Side-chain swaps in a nanobody against a lipocalin-like protein

The starting design was a 125-residue nanobody that sat with all three CDR loops against an acidic face of its target, a lipocalin-like domain-containing protein from the Terrabacteria group.

Target sequence: MERRTPFVGTWDVVSSPDFDYDYLSMEVAPYVRLRQEGGRIVGNYQVGLQTGNLDGWLEGADRVVFSFEGMDELDPVNGAGTLSLKDDRLTFVLRYHQGDGFTYECERRR

Starting nanobody: QVQLQESGGGLVQPGGSLRLSCAASGLTFSTHPMGWFRQAPGKEREFVAMISPSGGITDYADSVKGRFTISRDNGKNTVYLQMDSLKPEDTAVYYCAAKSGVAFAPMTESRVASWGQGTQVTVSS

Predicted starting complex, target first:
């Protein structure tokens, strides 16, 4: 797949069912940045006090399944997650190894 | 600004039970791991138990496993510590703690953003 997927670009996190926006934006405006490298989708993100990177694959036309690693403040974190695209809205999900899962709703940065 | 207030401490005989409560006010209670620490006279404060934001994952110090149960009610912004089969060595001031990050990872004192003021538990015949 050599064509650029609709996932590529920078996505702003605008809300979450799990967090108040004030927490998510306490250091920077929260985001996930995605690029395509061959058959893979890779990126980096910051949500609240957590920064990390992700690496995954397209699963169908509108979904990415990925693994991630990062830091939640000083705590190393890792796990799996998904990106789902519908009507130009991106749903970004992190599920921590031996931990909870959190969901972030994103809009494309213009 | 999270404020934590413990209650439920007191004097109990060995083998007895107590239930501690910690009421939280302020931001983001339901999104942070919560925990309990304790400090006996002349000793360093030590970890007792922690619970994930959803309540689905818990961890305990070896010395209390099987006797203590941590739980939380996010609708009431409250975390609990049920203490059963109490021993004299459980005598301490018990502190409620809120973790600064959201990940369920070992809670050390440097990872605690907010402490309660403590409640005394005394186990004596």
């Amino acid at each position: 797949m050599e064509r650029r997927t609709p996932f590529v670009g920078t996505w702003d996190v605008v809300s979450s069912p799990d967090f108040d926006y004030d927490y998510l934006s306490m250091e920077v405006a929260p985001y996930v940045r995605l690029r395509q490298e061959g058959g893979r989708i890779v990126g980096n993100y910051q949500v609240g006090l957590q920064t990390g990177n992700l690496d995954g694959w397209l699963e169908g036309a509108d979904r990415v399944v990925f693994s991630f690693e990062g830091m939640d403040e000083l705590d190393p974190v890792n796990g799996a997650g998904t990106l789902s695209l519908k009507d130009d809205r991106l749903t970004f999900v992190l599920r921590y190894h031996q931990g909870d899962g959190f969901t972030y709703e994103c809009e494309r940065r213009r | 600004q999270v404020q934590l207030q413990e209650s439920g401490g007191g004097l109990v005989q060995p083998g007895g039970s107590l239930r501690l409560s910690c009421a939280a006010s302020g931001l983001t209670f339901s999104t942070h791991p919560m925990g309990w620490f304790r400090q006996a006279p002349g000793k360093e404060r030590e970890f007792v138990a922690m619970i994930s934001p959803s309540g689905g994952i818990t961890d305990y110090a070896d010395s209390v496993k099987g006797r203590f149960t941590i739980s939380r009610d996010n609708g009431k912004n409250t975390v609990y510590l049920q203490m059963d089969s109490l021993k004299p060595e459980d005598t301490a001031v018990y502190y409620c703690a809120a973790k600064s990050g959201v990940a369920f990872a070992p809670m050390t004192e440097s990872r605690v953003a907010s402490w309660g003021q403590g409640t005394q538990v005394t186990v004596s015949s």

Each reported effect rests on how a structure prediction model rated the interface, so structures and outcomes alike were computed, not measured. Numbering is sequential along each chain, rather than by an antibody scheme.

In CDR1, Thr31 and His32 rested on target Phe19 and Tyr23, respectively. In CDR2, Ser54 hydrogen-bonded to target Asp100 and Ile57 lay against target Gly99. From CDR3, Lys99 and Arg111 formed salt bridges with target Asp75, Ser100 hydrogen-bonded to target Glu73, and the backbone of Val102 and Ala103 bonded to target Asp72.

1. Aspartate in place of Ser52 and alanine in place of Ser54, both in CDR2, underperformed the starting design in silico. No reliable pose emerged. Ser52 had grazed target Asp100 and Ser54 had bonded to it, so the new negative charge, the lost hydroxyl or both may have been responsible.

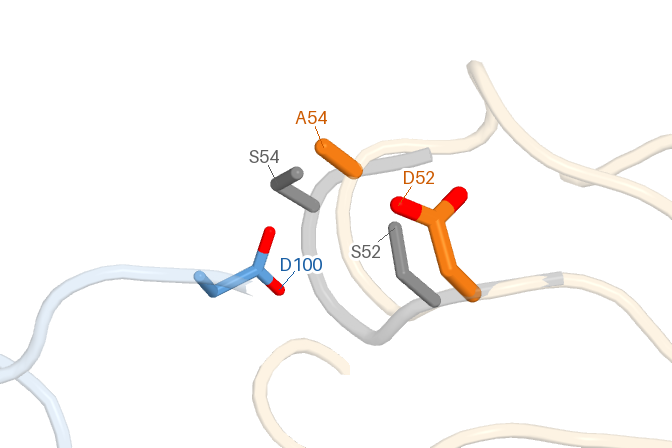
Asp52 and Ala54 with target Asp100, with old side chains in gray, new ones in orange and target residues in blue. In every panel, a dashed line is a polar contact in that particular model; the text counts only contacts that most of the models share.

2. With arginine in place of Lys99 and aspartate in place of Val102, the modelled interaction got much weaker. The model could not place this nanobody confidently. Arginine preserved the charge facing target Asp75, whereas aspartate put an acid where valine had packed against target Phe19 and Tyr23, near Asp72. The latter seemed the likelier cause, although neither swap was isolated.

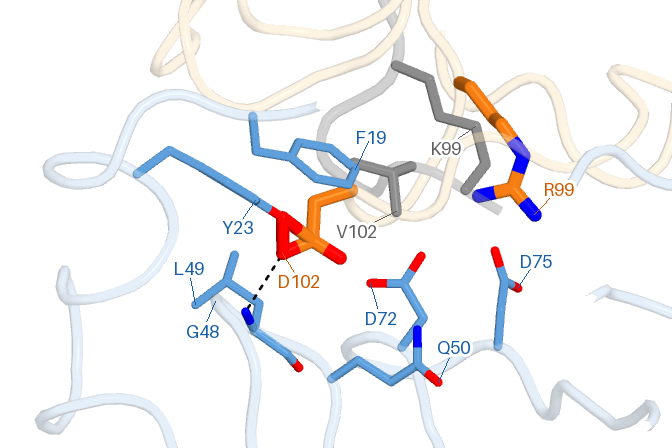
Arg99 and Asp102 with target Phe19, Tyr23, Asp72 and Asp75.

3. Arginine in place of His32, together with leucine in place of Ala105, was predicted to be beneficial. Position 32 exchanged packing on target Tyr23 for a salt bridge with target Glu73, a natural match for this acidic surface. Ala105 had packed against target Asp75, while leucine only brushed it, Val77 and the Tyr96–Gly99 stretch. The pose shifted, linking Lys99 to target Asp72 but separating Ser54 from target Asp100. Both swaps were kept, making this the current lead.

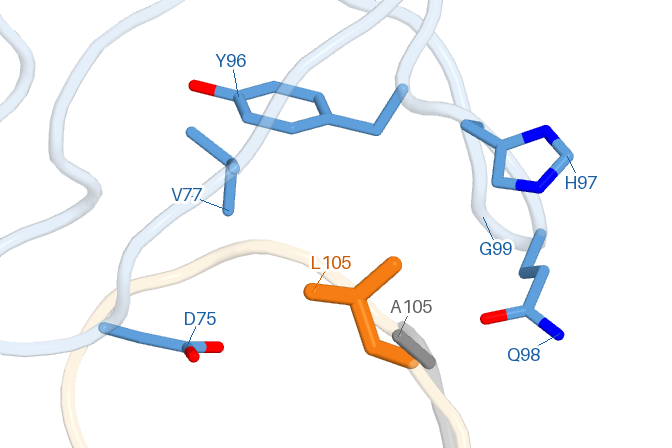
Leu105 with target Asp75, Val77 and Tyr96–Gly99, with the old binder laid onto the new pose.

4. Isoleucine in place of Phe104, in CDR3, underperformed the current lead by a wide margin in silico. The pose became uncertain. Phe104 had bonded to target Asp100 through its backbone, which isoleucine shares, so that contact did not explain the loss. The aromatic ring may have supported the loop's shape.

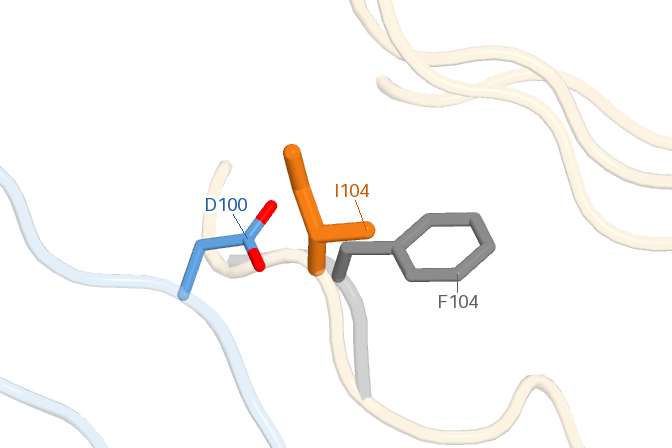
Ile104 with target Asp100.

5. The modelled interaction got stronger with arginine in place of Lys99 and leucine in place of Ser100. Arg99 retained the salt bridge to target Asp75 but not that to Asp72. Leu100 traded a hydrogen bond to the backbone of target Leu74 for packing against Glu73 and Leu74, plausibly a good use of that hydrophobic spot. In the shifted pose, Ser52 and Ser54 bonded to target Asp100 while Phe104 let go of it. The pair entered the current lead, with the credit undivided.

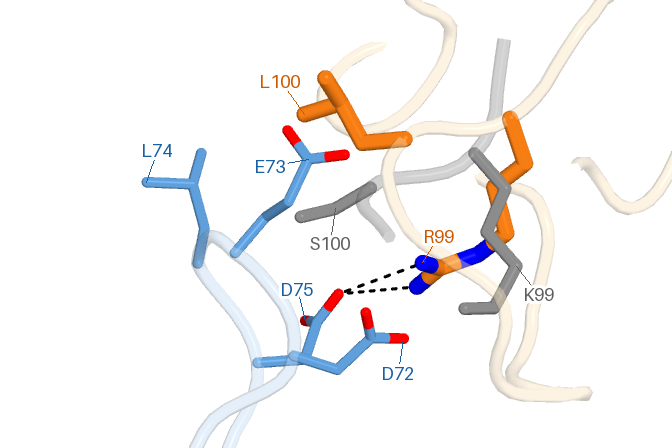
Arg99 and Leu100 with target Asp72, Glu73, Leu74 and Asp75.

6. Proline in place of Ser52 was predicted to be strongly deleterious. Serine had hydrogen-bonded to target Asp100, but proline, which has no donor, made no lasting contact. As the nanobody moved, Ser54 also lost Asp100 and Ile57 left target Gly99, suggesting that Ser52 helped anchor CDR2.

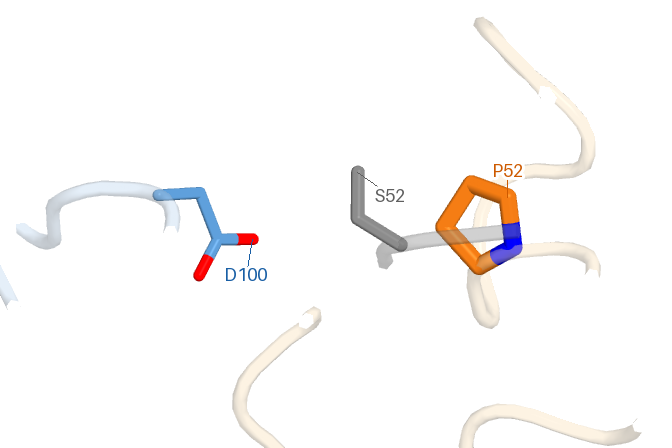
Pro52 with target Asp100.

7. Tyrosine in place of Pro53 and lysine in place of Ser54 were together predicted to be neutral. Proline had only skimmed the target, whereas Tyr53 made a backbone hydrogen bond to target Asp100 and packed against target Phe102. Lys54 lost serine's side-chain bond to Asp100 but kept the backbone one, and reached target Asp18 with a salt bridge and the backbone of target Gly101 with a hydrogen bond. Gains and losses may have cancelled, and the current lead stood.

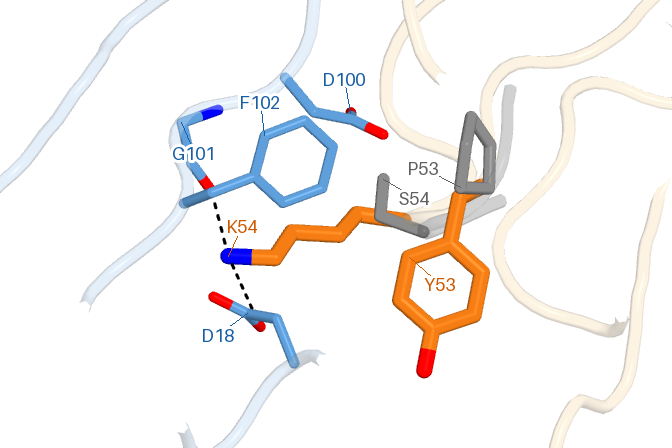
Tyr53 and Lys54 with target Asp18, Asp100, Gly101 and Phe102.

8. A design with isoleucine in place of Pro53 and proline in place of Val102 greatly underperformed in silico. It had no dependable pose. Pro53 had contributed little contact, but Val102 had packed against target Phe19, Gln50 and Phe102 and bonded through its backbone to target Asp72. Proline lacks the amide hydrogen for such a bond, a possible reason for the loss.

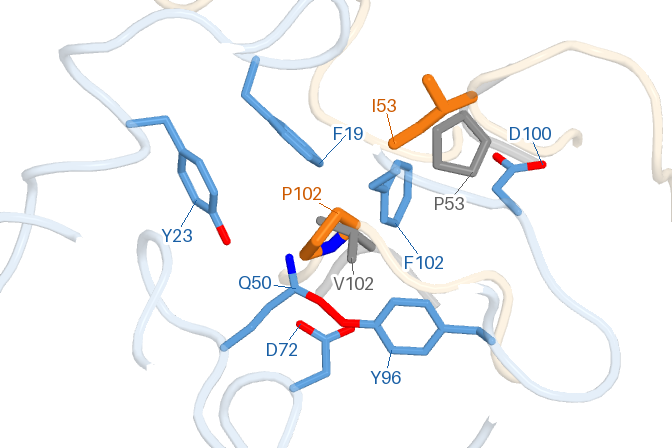
Ile53 and Pro102 with target Phe19, Gln50, Asp72, Asp100 and Phe102.

9. With tyrosine in place of Ser54, the modelled interaction became far weaker. Tyrosine lay against target Asp18 and made neither of serine's bonds to target Asp100. The pose shifted, and Ser52 and Ile57 lost their contacts too. Since flexible lysine had been tolerated in design 7, the rigid ring was a likelier problem than size alone.

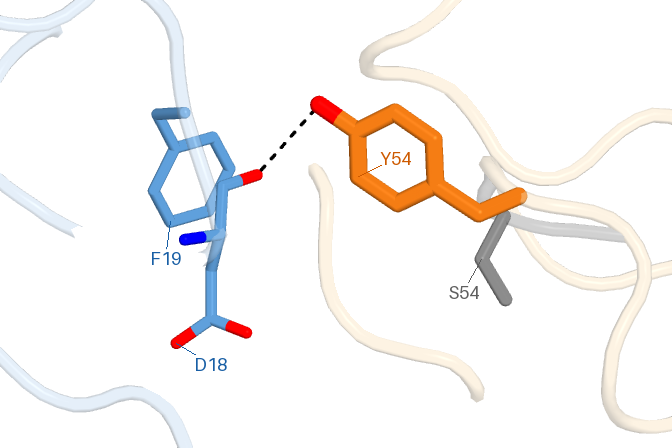
Tyr54 with target Asp18 and Phe19, with the old binder laid onto the new pose.

10. Combining aspartate in place of Ser52 with leucine in place of Phe104 was predicted to be highly deleterious. The model settled on no clear arrangement. Aspartate replaced a hydrogen-bond partner of target Asp100 with a like charge, and leucine removed a ring that had lightly touched target Gln98 and Gly99. Designs 1 and 4 made either swap a plausible cause.

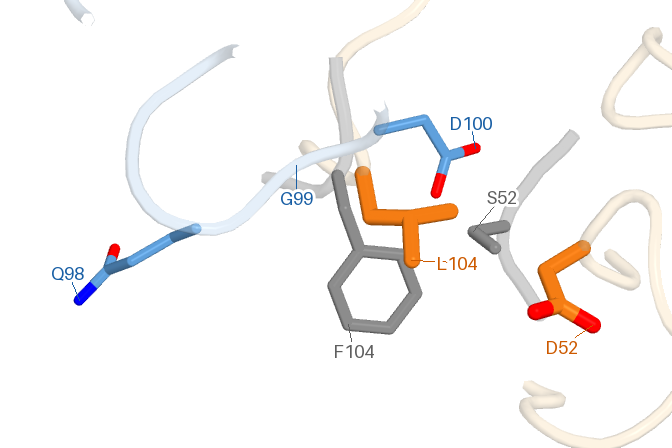
Asp52 and Leu104 with target Gln98, Gly99 and Asp100.

11. Isoleucine in place of Pro53, on its own, outperformed the current lead in silico. Proline's glancing contacts gave way to a backbone hydrogen bond with target Asp100 and packing against target Phe102, while Thr31 gained target Tyr23. Freeing the backbone amide and offering a hydrophobic side chain probably both helped. The swap was carried forward, and it pointed to Pro102 as the liability in design 8.

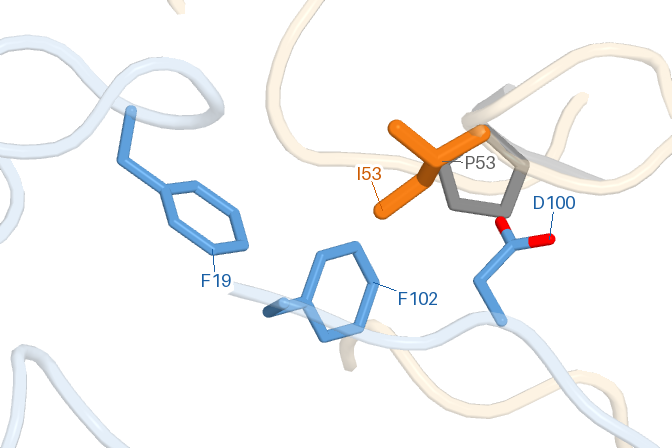
Ile53 with target Phe19, Asp100 and Phe102.

12. Arginine in place of Ser30, in CDR1, and serine in place of Ile53 made the modelled interaction weaker. Ser30 had been marginally in contact with target Asp18, and arginine formed a salt bridge with target Asp20. Ser53 kept isoleucine's contacts with target Asp100 and Phe102. The contacts therefore left the decline unexplained, although serine offers less hydrophobic surface.

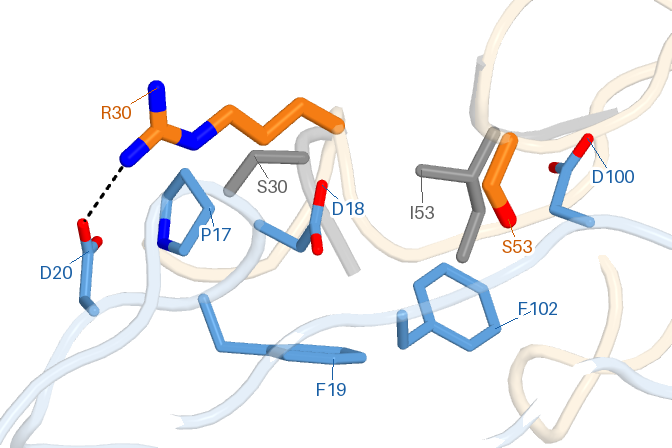
Arg30 and Ser53 with target Asp18, Asp20, Asp100 and Phe102.

13. Proline in place of Ser54, paired with tryptophan in place of Val102, underperformed severely in silico. Trp102 kept valine's contacts and extended to target Tyr23, Met26 and Gly48. However, Pro54 had no stable partner, and in the altered pose positions 52, 53 and 54 all lost their bonds to target Asp100. Either proline's missing donors or tryptophan's bulk could have dislodged CDR2.

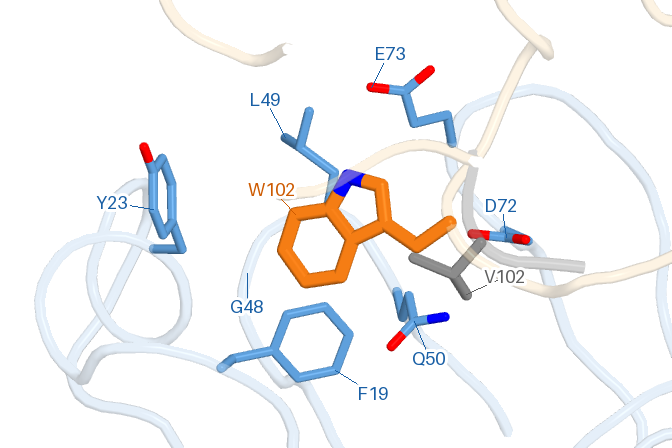
Trp102 with target Phe19, Tyr23, Gly48, Gln50 and Asp72.

14. Tyrosine in place of Leu105, in CDR3, was predicted to be deleterious. Like leucine, it packed against target Asp75, and it added contact with target Val77 and a hydrogen bond to the backbone of target Pro76. These additions gave no obvious reason for the decline.

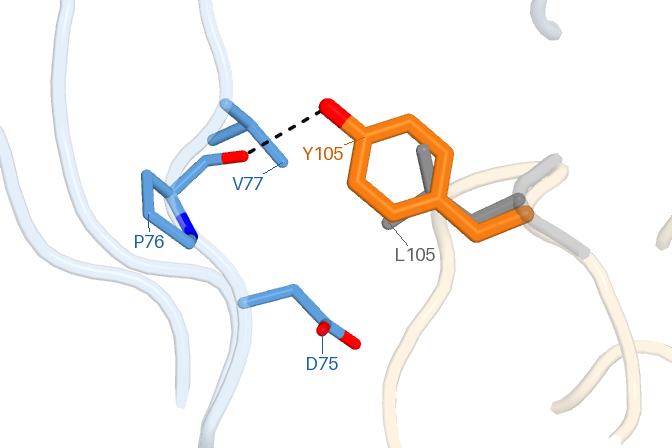
Tyr105 with target Asp75, Pro76 and Val77.

15. The modelled interaction weakened sharply with valine in place of Ser30 and lysine in place of the nanobody's Gly101. No trustworthy pose was found. Ser30 had been peripheral, whereas the glycine's backbone had bonded to target Glu73. A side chain there may have crowded or distorted CDR3 despite its complementary charge, though the swaps were not separated.

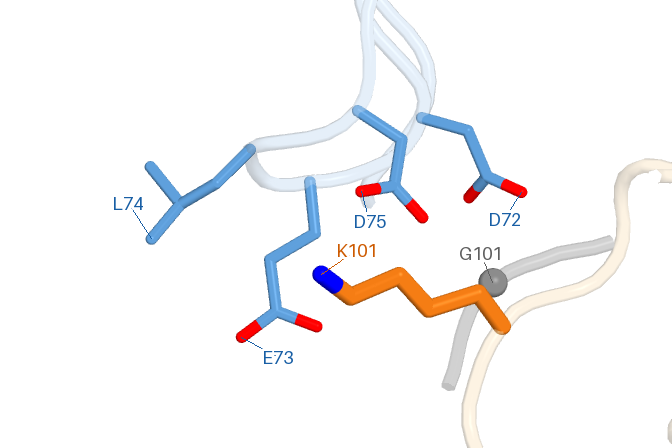
Lys101 with target Asp72, Glu73, Leu74 and Asp75.

16. Tyrosine in place of Phe104 was predicted to be neutral and was not retained. Both rings made only faint contact with target Gln98 and Gly99. Set against the isoleucine and leucine designs, this suggested that an aromatic ring mattered here, perhaps by supporting the loop.

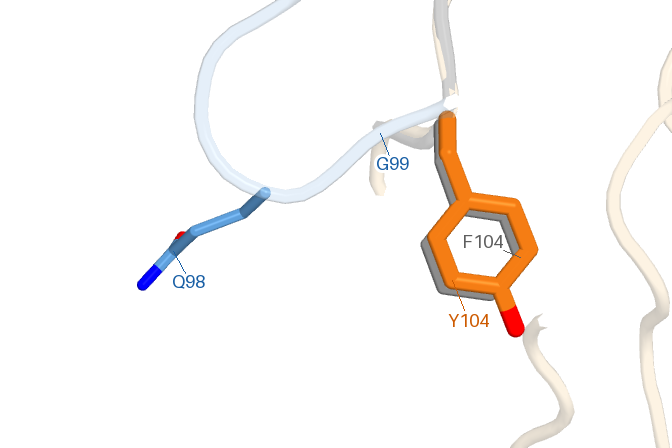
Tyr104 with target Gln98 and Gly99.

Design 11 was the best overall. It carried Arg32, Ile53, Arg99, Leu100 and Leu105, had a confidently modelled interface, and far outperformed the starting design in silico.

Final nanobody: QVQLQESGGGLVQPGGSLRLSCAASGLTFSTRPMGWFRQAPGKEREFVAMISISGGITDYADSVKGRFTISRDNGKNTVYLQMDSLKPEDTAVYYCAARLGVAFLPMTESRVASWGQGTQVTVSS

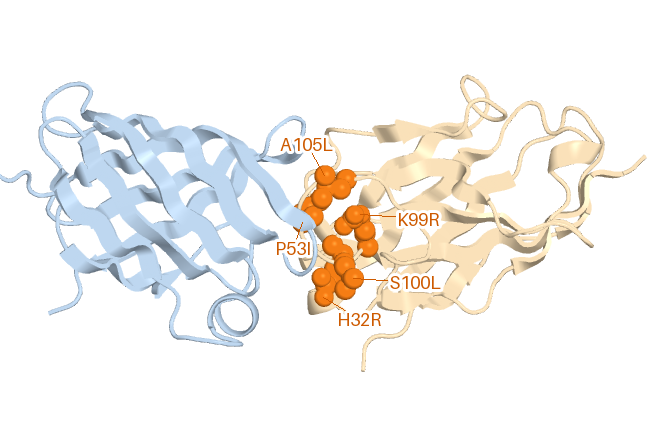
The final complex, with the target in pale blue, the nanobody in pale orange and side chains that differ from the start as orange spheres.

The predictions favored a binder that met this target's acids with hydrogen-bond donors and well-placed positive charges. In CDR2, that meant Ser52, Ser54 and the backbone at position 53 converging on target Asp100, with hydrophobic Ile53 against target Phe102. Arg32 paired with target Glu73, and Arg99 and Arg111 with target Asp75. The preferred CDR3 had leucine at 100 against target Leu74, glycine at 101, compact hydrophobic valine at 102 against target Phe19, an aromatic ring at 104, and leucine rather than tyrosine at 105. Its backbone from 101 to 103 bonded to target Glu73 and Asp72.

The predictions disfavored proline at nanobody positions 52 to 54, tyrosine at 54 and isoleucine at 104. Proline at 102, aspartate at 52 or 102, leucine at 104 and lysine at 101 also appeared best avoided, although each was seen only alongside another swap. Extra contacts alone did not ensure stronger predicted binding, least of all when CDR2 lost its hold on target Asp100.